User: The target is an N-acetylglutamate synthase-like GNAT family acetyltransferase from Nocardiopsis, and the binder is a minibinder of 86 residues.
Target sequence: MIVRNATGRDGPAITDLMIRAAPHFDTKGYPEQLLPPGMVVLVAEEEGRVVGWLEAVLDWAYTGPGAPAPPPHGYVLAVVVDPERRRRGIGCALLERYVRQAREAGTRWVFLLPEGGEGVEGRLAFFRAAGFTPLPVTDDPLPPMGRWTGADETAHRQS
Starting binder sequence: MMLKDKLREFLRRGDFIAIIVIDDGELYRQRLRSEEEADEFAEYAIAFAHHFARYPRFRGAPAKVIVEQGDERIELDLRDYEEYRR

The two are predicted to dock like this:
Amino acid sequence: MIVRNATGRDGPAITDLMIRAAPHFDTKGYPEQLLPPGMVVLVAEEEGRVVGWLEAVLDWAYTGPGAPAPPPHGYVLAVVVDPERRRRGIGCALLERYVRQAREAGTRWVFLLPEGGEGVEGRLAFFRAAGFTPLPVTDDPLPPMGRWTGADETAHRQS
Amino acid sequence: MMLKDKLREFLRRGDFIAIIVIDDGELYRQRLRSEEEADEFAEYAIAFAHHFARYPRFRGAPAKVIVEQGDERIELDLRDYEEYRR
Repeated sequence: MIVRNATGRDGPAITDLMIRAAPHFDTKGYPEQLLPPGMVVLVAEEEGRVVGWLEAVLDWAYTGPGAPAPPPHGYVLAVVVDPERRRRGIGCALLERYVRQAREAGTRWVFLLPEGGEGVEGRLAFFRAAGFTPLPVTDDPLPPMGRWTGADETAHRQS
Repeated sequence: MMLKDKLREFLRRGDFIAIIVIDDGELYRQRLRSEEEADEFAEYAIAFAHHFARYPRFRGAPAKVIVEQGDERIELDLRDYEEYRR
């Protein structure tokens, strides 16, 4: 399995994956596109086939309660894995690559908004395994989840 | 009207900060000093707006450029411009 930045040639493969795994997205075709600056688009590849996709931004300003750091915030917009390839760590590999890229870009904190509905417990467990934790929002049954891109600043004194 | 032409209008009064906003998210900001920079920024703003419109949660959400020049702050709705409708 290889995780890499998407190229314009990946558009059709991403569209096919979205149709199989996430048909609620607009599927008029993932464009063979020039992405604006600040977008991260990753694919996971096995034997020349795209089996996973992640899309995120590096510079968002989350305006809701509970963010532990000021902007810029990374925002994971989508993580989609081929249903026939689950339980192989593909989603976690995509997220770890994104978190590393965010850290290298100077983004200290990233977040996502879990989708509710069927399968939500499995999605929450997946995000927790990838190091994301719910924001402390008491009035939200499905709060945003966030993760630091590096070590907690308050623990650095020992070095 | 073209977004790039609107941004060029602001340049007549000096450089300014332009900010791309989708929903409540600030995605990109740049101080614009030249027509070349304004044209490129307009392309980025339109690309961001088109890309995010593909997500159900962002359909109908605000898509705008904020112009900060001097003490003024003006919002430009990206959906009003010809580049968006193409």
Every structure and every effect discussed here was computed, the effects from modelled interfaces, and none was measured by experiment. The first candidate changes two binder residues at once: G25L, in strand 2, and Y55F, in the loop after helix 2. Predict the outcome of this pair on complex formation with the target.

Advisor: Complex formation is predicted to be disfavoured, so the starting design remains the incumbent. There, binder G25 only comes near target W60 and A61, while Y55 does much more: it lies against target F25, E55 and L77 and hydrogen-bonds to E55. In the candidate, neither L25 nor F55 can be placed with confidence. Phenylalanine lacks the hydroxyl of tyrosine, so a lost hydrogen bond may contribute, but the two substitutions came together and their shares cannot be separated.

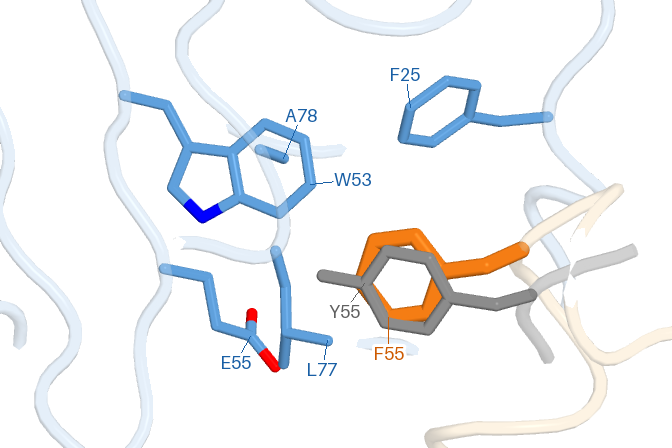
Close-up of Y55F on the binder, with the old side chain in gray, the new one in orange and target residues F25, W53, E55, L77 and A78 in blue. The close-ups each come from a single predicted structure, whose polar contacts are dashed; the text follows the consensus of the predictions, so the two can differ.

User: Next is Y28G, in the loop just after strand 2 of the binder. Would it likely compromise the hold of the binder on the target?

Advisor: Unlikely; the hold is predicted to tighten, and by a large margin. Y28G is carried forward into a new incumbent. Y28 rests on target P37, whereas G28 has no side chain to offer and merely comes close to target D59. The gains are next door: the backbone of binder D24 now hydrogen-bonds to target T63, and the backbones of binder E26 and target A61 pair. Contacts from F52 to target M39 and from Y55 against target E55 are lost, though Y55 keeps its hydrogen bond. A plausible reading is that removing a bulky ring lets this stretch of the binder settle closer to the target.

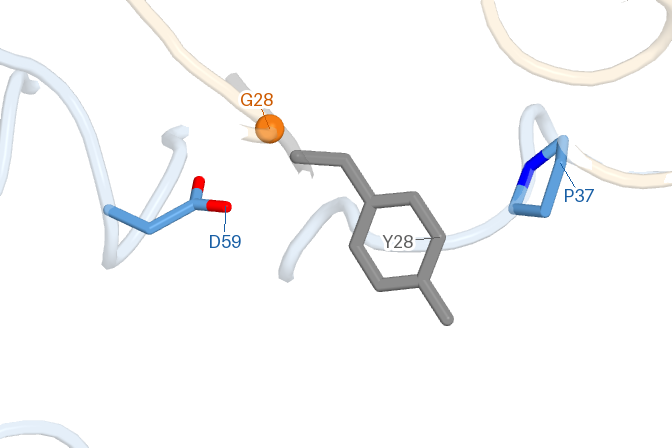
Close-up of Y28G on the binder, with target residues P37 and D59.

User: With Y28G in place, take Y44N, in helix 2. Would it be a step backward for this binder?

Advisor: No, more like standing still, according to the prediction, and the incumbent is kept. Y44 lies against target P37, and the smaller, more polar N44 still does. The backbone of binder G28 also picks up a hydrogen bond to target D59. Since the contact with P37 survives the change, the large aromatic ring is probably not essential at this position.

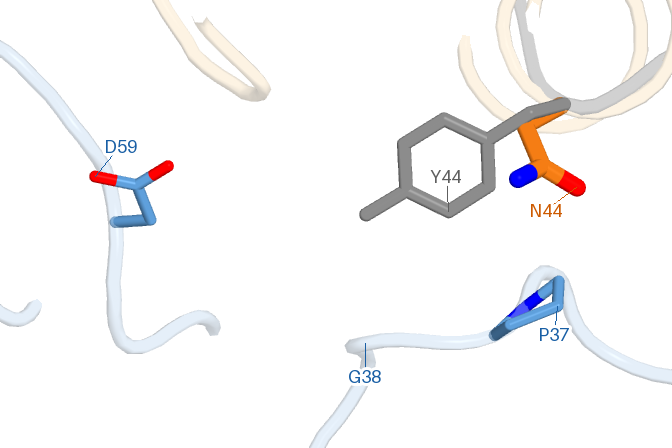
Close-up of Y44N on the binder, with target residues P37, G38 and D59.

User: Now F52Y, further along helix 2. Classify its effect on binding to the target as increased, decreased, or unchanged.

Advisor: Decreased, with a large predicted loss, so the incumbent stays. F52 sits against target W60 and L77, a largely apolar pairing. Y52 differs only by a hydroxyl, yet the model can no longer place the side chain with confidence. The likely problem is that added polar group, which would need a partner in a place where the phenylalanine had only greasy neighbours.

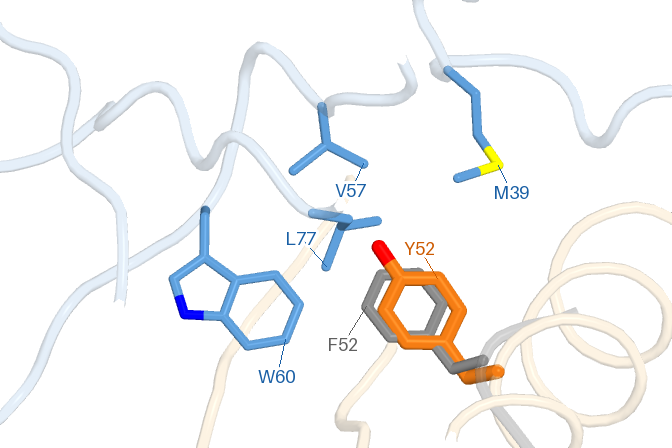
Close-up of F52Y on the binder, with target residues M39, V57, W60 and L77.

User: The next candidate alters two other residues of helix 2, F48R and H51F. Rate the pair: helps, hurts, or neutral?

Advisor: Hurts, by prediction, and the incumbent is unchanged. F48 covers target M39; R48 still does, and adds a salt bridge with target D59. H51 touches target Y30, P36, M39 and E55 and hydrogen-bonds to E55. F51 reaches M39, E55 and L77 but cannot make that hydrogen bond. Binder R54 gains a salt bridge with E55 as well, so the candidate loses ground despite two new charge pairs. The missing polar link from position 51 may be part of the cause, though the pair cannot be split.

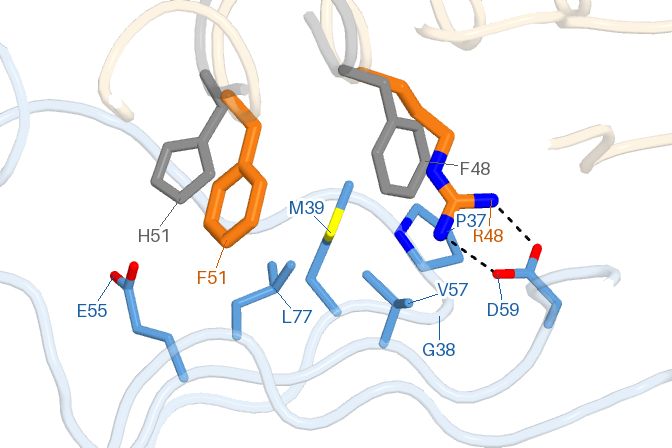
Close-up of H51F and F48R on the binder, with target residues P37, G38, M39, E55, V57, D59 and L77.

User: Consider D24N, in the loop before strand 2, together with L27F, within that strand. Can the pair be regarded as beneficial for engagement of the target?

Advisor: No, it is predicted to be detrimental, and neither substitution is kept. The backbone of residue 24 hydrogen-bonds to target T63 with either side chain. At position 27, leucine touches only target W60, while the larger phenylalanine spreads over V57, D59 and W60. Nearby, binder F48 gains contact with W60 and binder F58 loses it. More contact at position 27 therefore does not bring a better prediction; the extra bulk may be crowding its neighbours, but D24N changed at the same time.

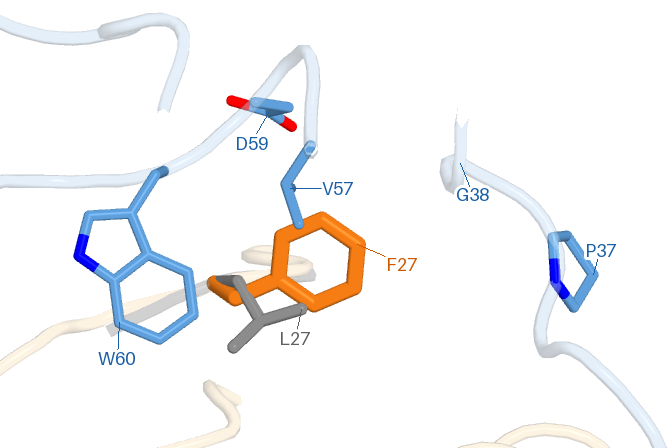
Close-up of L27F on the binder, with target residues V57, D59, W60, P37 and G38.

User: P56T comes next, in the loop that follows helix 2. Predict the outcome on complex formation with the target.

Advisor: Complex formation is predicted to be disfavoured, and P56 stays. The proline lies against the ring of target F25. Threonine gives that up, and its side chain instead hydrogen-bonds to the backbone of target H24. The exchange of an apolar contact for a polar one seems not to pay here, perhaps because F25 is left less well covered.

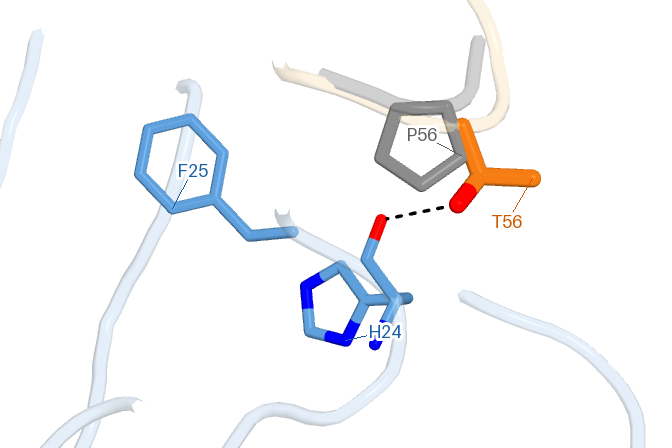
Close-up of P56T on the binder, with target residues H24 and F25.

User: Here D24N returns, this time with H51R in helix 2. Would this pair likely compromise the hold of the binder on the target?

Advisor: Unlikely; the hold is predicted to stay about the same, and the incumbent remains. N24 now only approaches target T63, without the backbone hydrogen bond that D24 has. At position 51, histidine's contacts with target Y30, P36, M39 and E55 shrink to M39, but R51 forms a salt bridge with E55 in place of the hydrogen bond. Opposite charges probably offset what is lost. Position 51 thus appears to accept more than one side chain that can pair with E55.

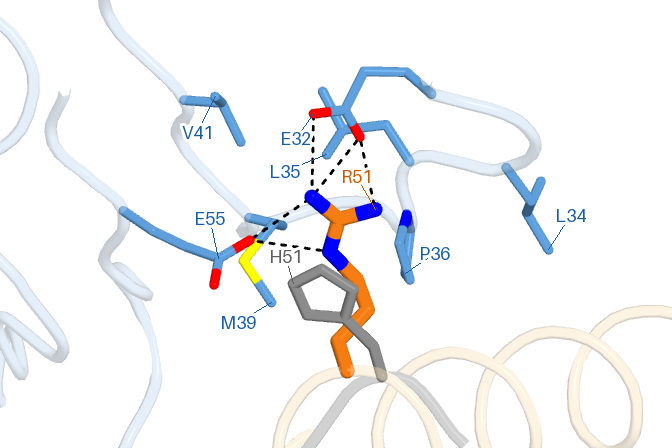
Close-up of H51R on the binder, with target residues E32, L34, L35, P36, M39, V41 and E55.

User: What about F58W, in the same loop as P56? Would it be a step backward for this binder?

Advisor: Yes, binding is predicted to worsen, and F58 is retained. The phenylalanine sits against target W60 and Y75. The tryptophan keeps Y75, loses W60 and touches L77 instead. The side chain is still aromatic, so the likelier difficulty is size: the larger double ring may not fit this spot as well.

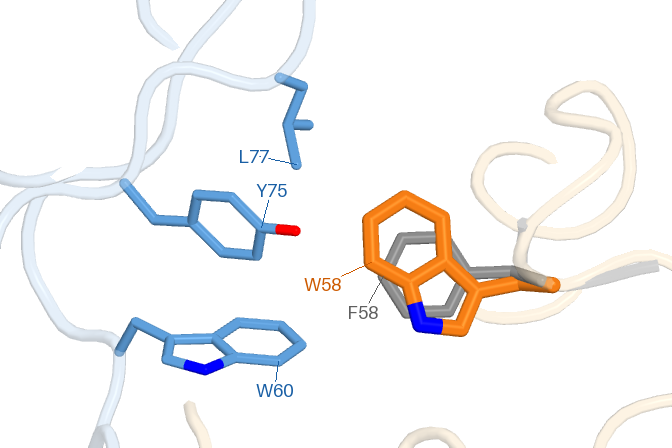
Close-up of F58W on the binder, with target residues W60, Y75 and L77.

User: The next candidate combines L27K in strand 2 with R57V in the loop after helix 2. Classify the effect on binding to the target as increased, decreased, or unchanged.

Advisor: Decreased, and the predicted drop is large; the incumbent holds. K27 looks busy, reaching target V57, D59 and W60 and forming a salt bridge with D59, where L27 touched only W60. On the other side, binder R57 lies along target L113, and the shorter valine has no steady contact with the target. Losing that reach may matter, but the two substitutions are not separated. What can be said is that a new salt bridge does not rescue the pair.

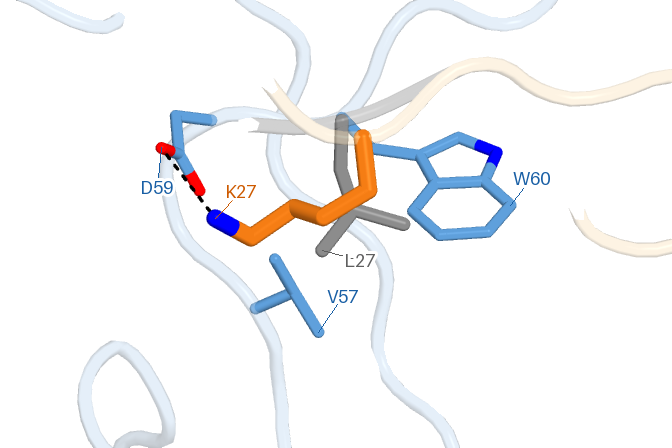
Close-up of L27K on the binder, with target residues V57, D59 and W60.

User: Now Y55F by itself, in the loop after helix 2. Rate it: helps, hurts, or neutral?

Advisor: Hurts, by prediction, so Y55 stays. In the incumbent, Y55 lies against target F25, L77 and A78 and hydrogen-bonds to E55. F55 keeps F25 and L77, swaps A78 for contact with E55, and loses the hydrogen bond. Binder Y44 gains a contact with target L34, which does not make up the difference. With nothing else substituted, the result points to the tyrosine hydroxyl: the ring alone appears insufficient beside E55.

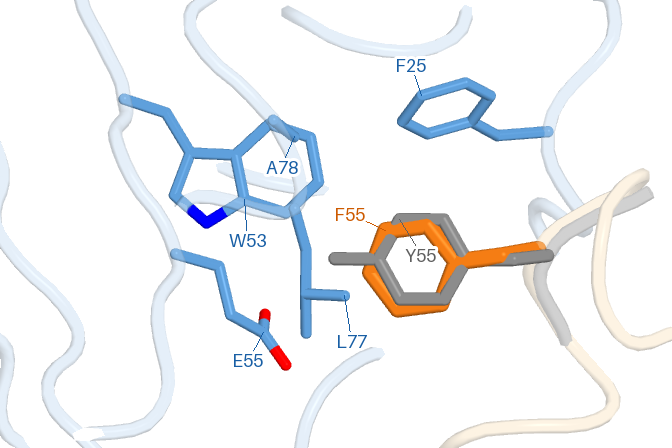
Close-up of Y55F on the binder as a lone substitution, with target residues F25, W53, E55, L77 and A78.

User: F52Y comes back, paired with D24L in the loop before strand 2. Can this pair be regarded as beneficial for engagement of the target?

Advisor: No, it is predicted to be detrimental, and the incumbent is unchanged. L24 gains plenty: contact with target Y62 and L113, a backbone hydrogen bond to W60, and backbone pairing with T63. The backbone of binder G25 also bonds to T63. Y52, this time placed with confidence, touches W60 and L77 just as F52 does, while binder F58 loses W60. F52Y was already predicted to be harmful alone, and an unmatched hydroxyl would fit both results, though D24L may contribute here.

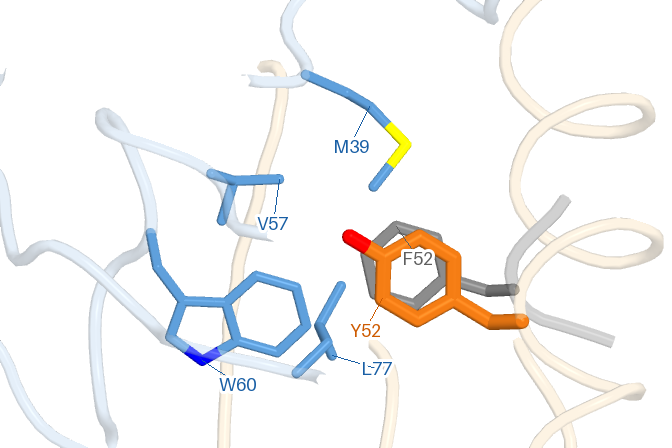
Close-up of F52Y on the binder, with target residues M39, V57, W60 and L77.

User: Next, F52I in helix 2 and F58Y in the loop after it, made together. Predict the outcome on complex formation with the target.

Advisor: Complex formation is predicted to be favoured, a plain improvement, and both substitutions join Y28G in a new incumbent. I52 holds the same target neighbours as F52, W60 and L77, with a smaller apolar side chain. Y58 gives up W60 but keeps its contact with target Y75 and adds a hydrogen bond to it. Binder F48 meanwhile gains target V57 and W60. A slimmer residue 52 may make room for F48, but the pair was changed together, so neither substitution can claim the gain.

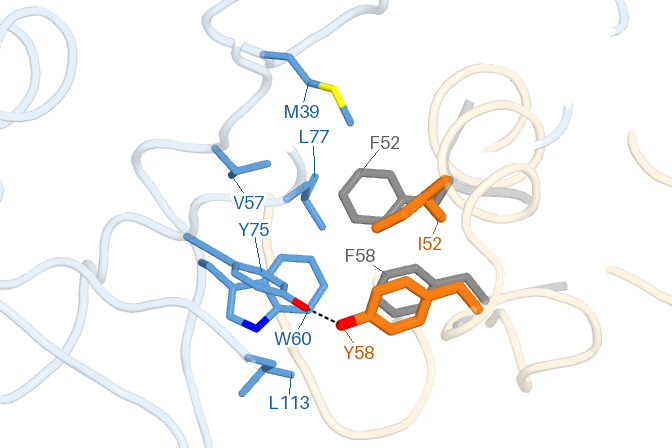
Close-up of F58Y and F52I on the binder, with target residues M39, V57, W60, Y75, L77 and L113.

User: From this new incumbent, try Y58H. Would it likely compromise the hold of the binder on the target?

Advisor: Yes, it is predicted to compromise it, and Y58 is kept. The contacts at the site do not explain why: H58 still touches target Y75 and hydrogen-bonds to it, as Y58 does. The side chain of binder R57 even gains a hydrogen bond to the backbone of target L77. Elsewhere, binder H51 loses M39 and I52 loses W60, but whether those shifts cause the result is unclear.

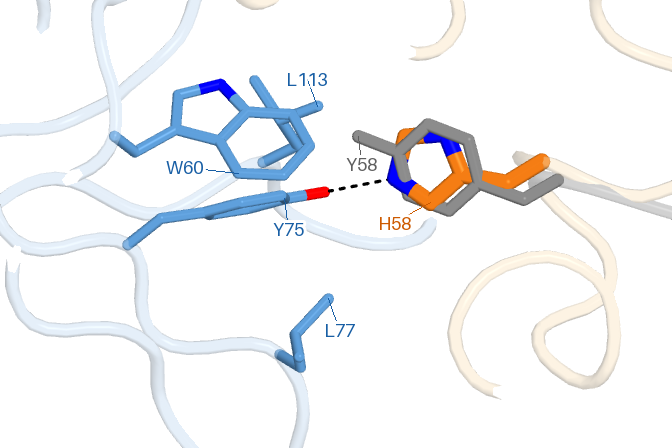
Close-up of Y58H on the binder, with target residues W60, Y75, L77 and L113.

User: The following candidate returns residue 52 to phenylalanine, I52F, and adds E82P in a loop near the end of the chain. Would the pair be a step backward for this binder?

Advisor: Yes, binding is predicted to worsen, and I52 remains. F52 touches target V57, W60 and L77, one more residue than I52 does. Binder F48, however, loses V57 and W60 and turns to P36. Residue 82 has no steady contact with the target before or after. The larger ring at position 52 may be taking space that F48 uses, though an indirect effect of the new proline cannot be excluded.

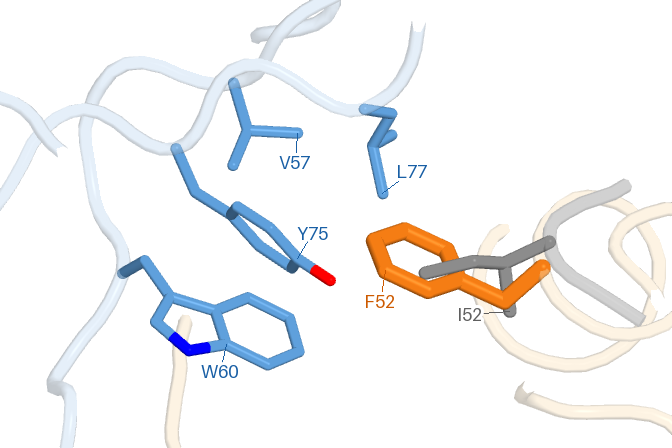
Close-up of I52F on the binder, with target residues V57, W60, Y75 and L77.

User: Y55F again, now with its neighbour changed too, P56A. Classify the effect on binding to the target as increased, decreased, or unchanged.

Advisor: Decreased, by prediction, so Y55 and P56 both stay. F55 again loses the hydrogen bond to target E55, as it did when tested alone. P56 lies against target H24 and F25, while the smaller alanine only just comes near H24. Binder R54 gains a contact with target P31. The lost hydrogen bond is a likely contributor; how much P56A adds is not resolved.

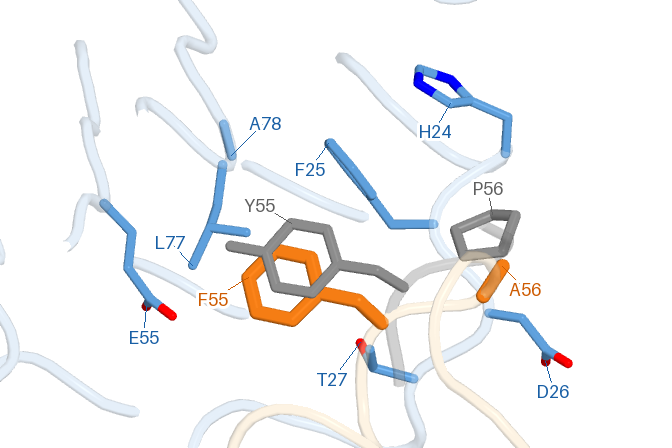
Close-up of Y55F and P56A on the binder, with target residues H24, F25, D26, T27, E55, L77 and A78.

User: Take L27N in strand 2 with R59P, in the loop after helix 2. Rate the pair: helps, hurts, or neutral?

Advisor: Hurts, and badly, according to the prediction; the incumbent is kept. N27 still lies against target W60, as L27 does. R59 only skirts target H24 and D26, and P59 has no steady contact at all. Binder I52 also loses W60. These modest changes do not account for so large a drop. A polar side chain against W60 may be unfavourable, but the proline could be equally to blame.

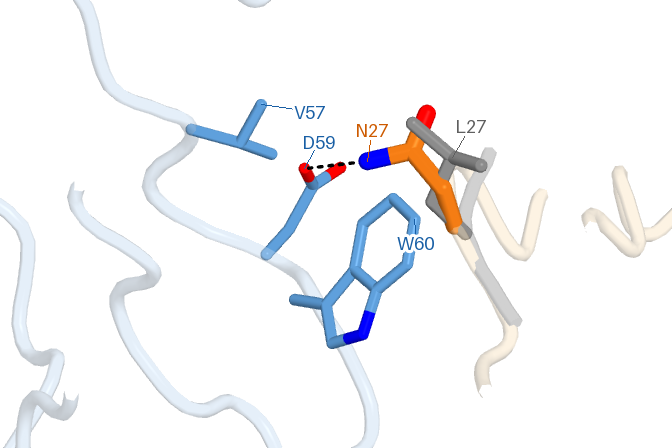
Close-up of L27N on the binder, with target residues V57, D59 and W60.

User: And L27A, alone at that same strand position? Can it be regarded as beneficial for engagement of the target?

Advisor: No, it is predicted to be inconsequential, and the incumbent stands. A27 still touches target W60 despite being smaller than leucine. Binder E26 gains contact with target A61, and I52 exchanges W60 for M39. A small apolar side chain seems to be enough at position 27.

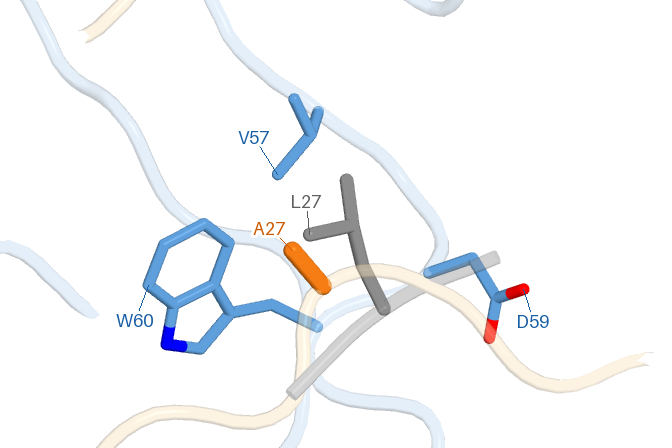
Close-up of L27A on the binder, with target residues V57, D59 and W60.

User: Which design comes out best overall?

Advisor: The one carrying Y28G, F52I and F58Y, which is predicted to be far better than the starting design.
Best binder sequence: MMLKDKLREFLRRGDFIAIIVIDDGELGRQRLRSEEEADEFAEYAIAFAHHIARYPRYRGAPAKVIVEQGDERIELDLRDYEEYRR

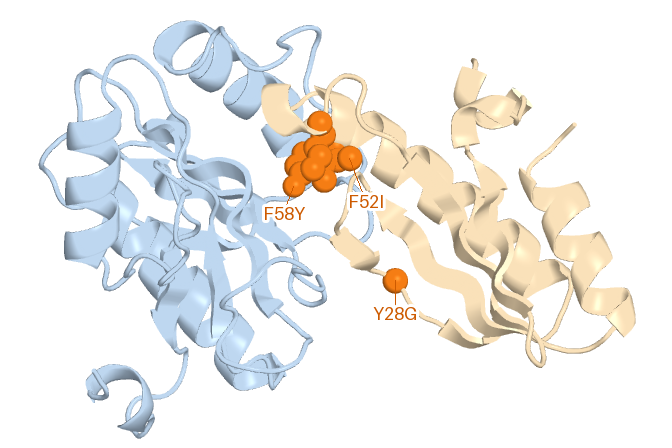
The whole final complex, with the target in pale blue, the binder in pale orange, and the side chains that differ from the start, at positions 28, 52 and 58, as orange spheres.

User: What, then, does this target want from a binder?

Advisor: The predictions favor an apolar core with a few well-placed polar partners. Target W60, L77, V57 and M39 form the greasy part, met by binder F48, I52 and L27. Position 52 wants an apolar side chain without a hydroxyl: tyrosine fares badly there, clearly so alone. Isoleucine looks better than phenylalanine, although each comparison included another substitution. Position 27 tolerates leucine or alanine; phenylalanine, lysine and asparagine all appear in losing pairs, so caution is sensible there, not certainty.

Target E55 wants polar company. Y55 should keep its hydroxyl, the best-supported lesson here, since Y55F loses alone and in both pairs. Position 51 seems to need a partner for E55 too: histidine serves, arginine appears tolerated, and phenylalanine sits in a losing pair. At position 58, tyrosine, which bonds to target Y75, is favoured over histidine; tryptophan lost to the earlier phenylalanine.

Around the edges, position 28 favors glycine over a bulky tyrosine, alongside backbone hydrogen bonds from D24 and E26 to target T63 and A61. P56 suits target F25 and H24 better than threonine, and probably better than alanine. R57 reaches target L113 and is best left alone until a substitution there is tested singly. Y44, against P37, offers more freedom, as asparagine is predicted to do equally well.

The broader caution is not to count contacts. Several candidates gain salt bridges, hydrogen bonds or extra surface and are still predicted to bind less well, so a new interaction is worth having only if it leaves the apolar core and the E55 partners in place.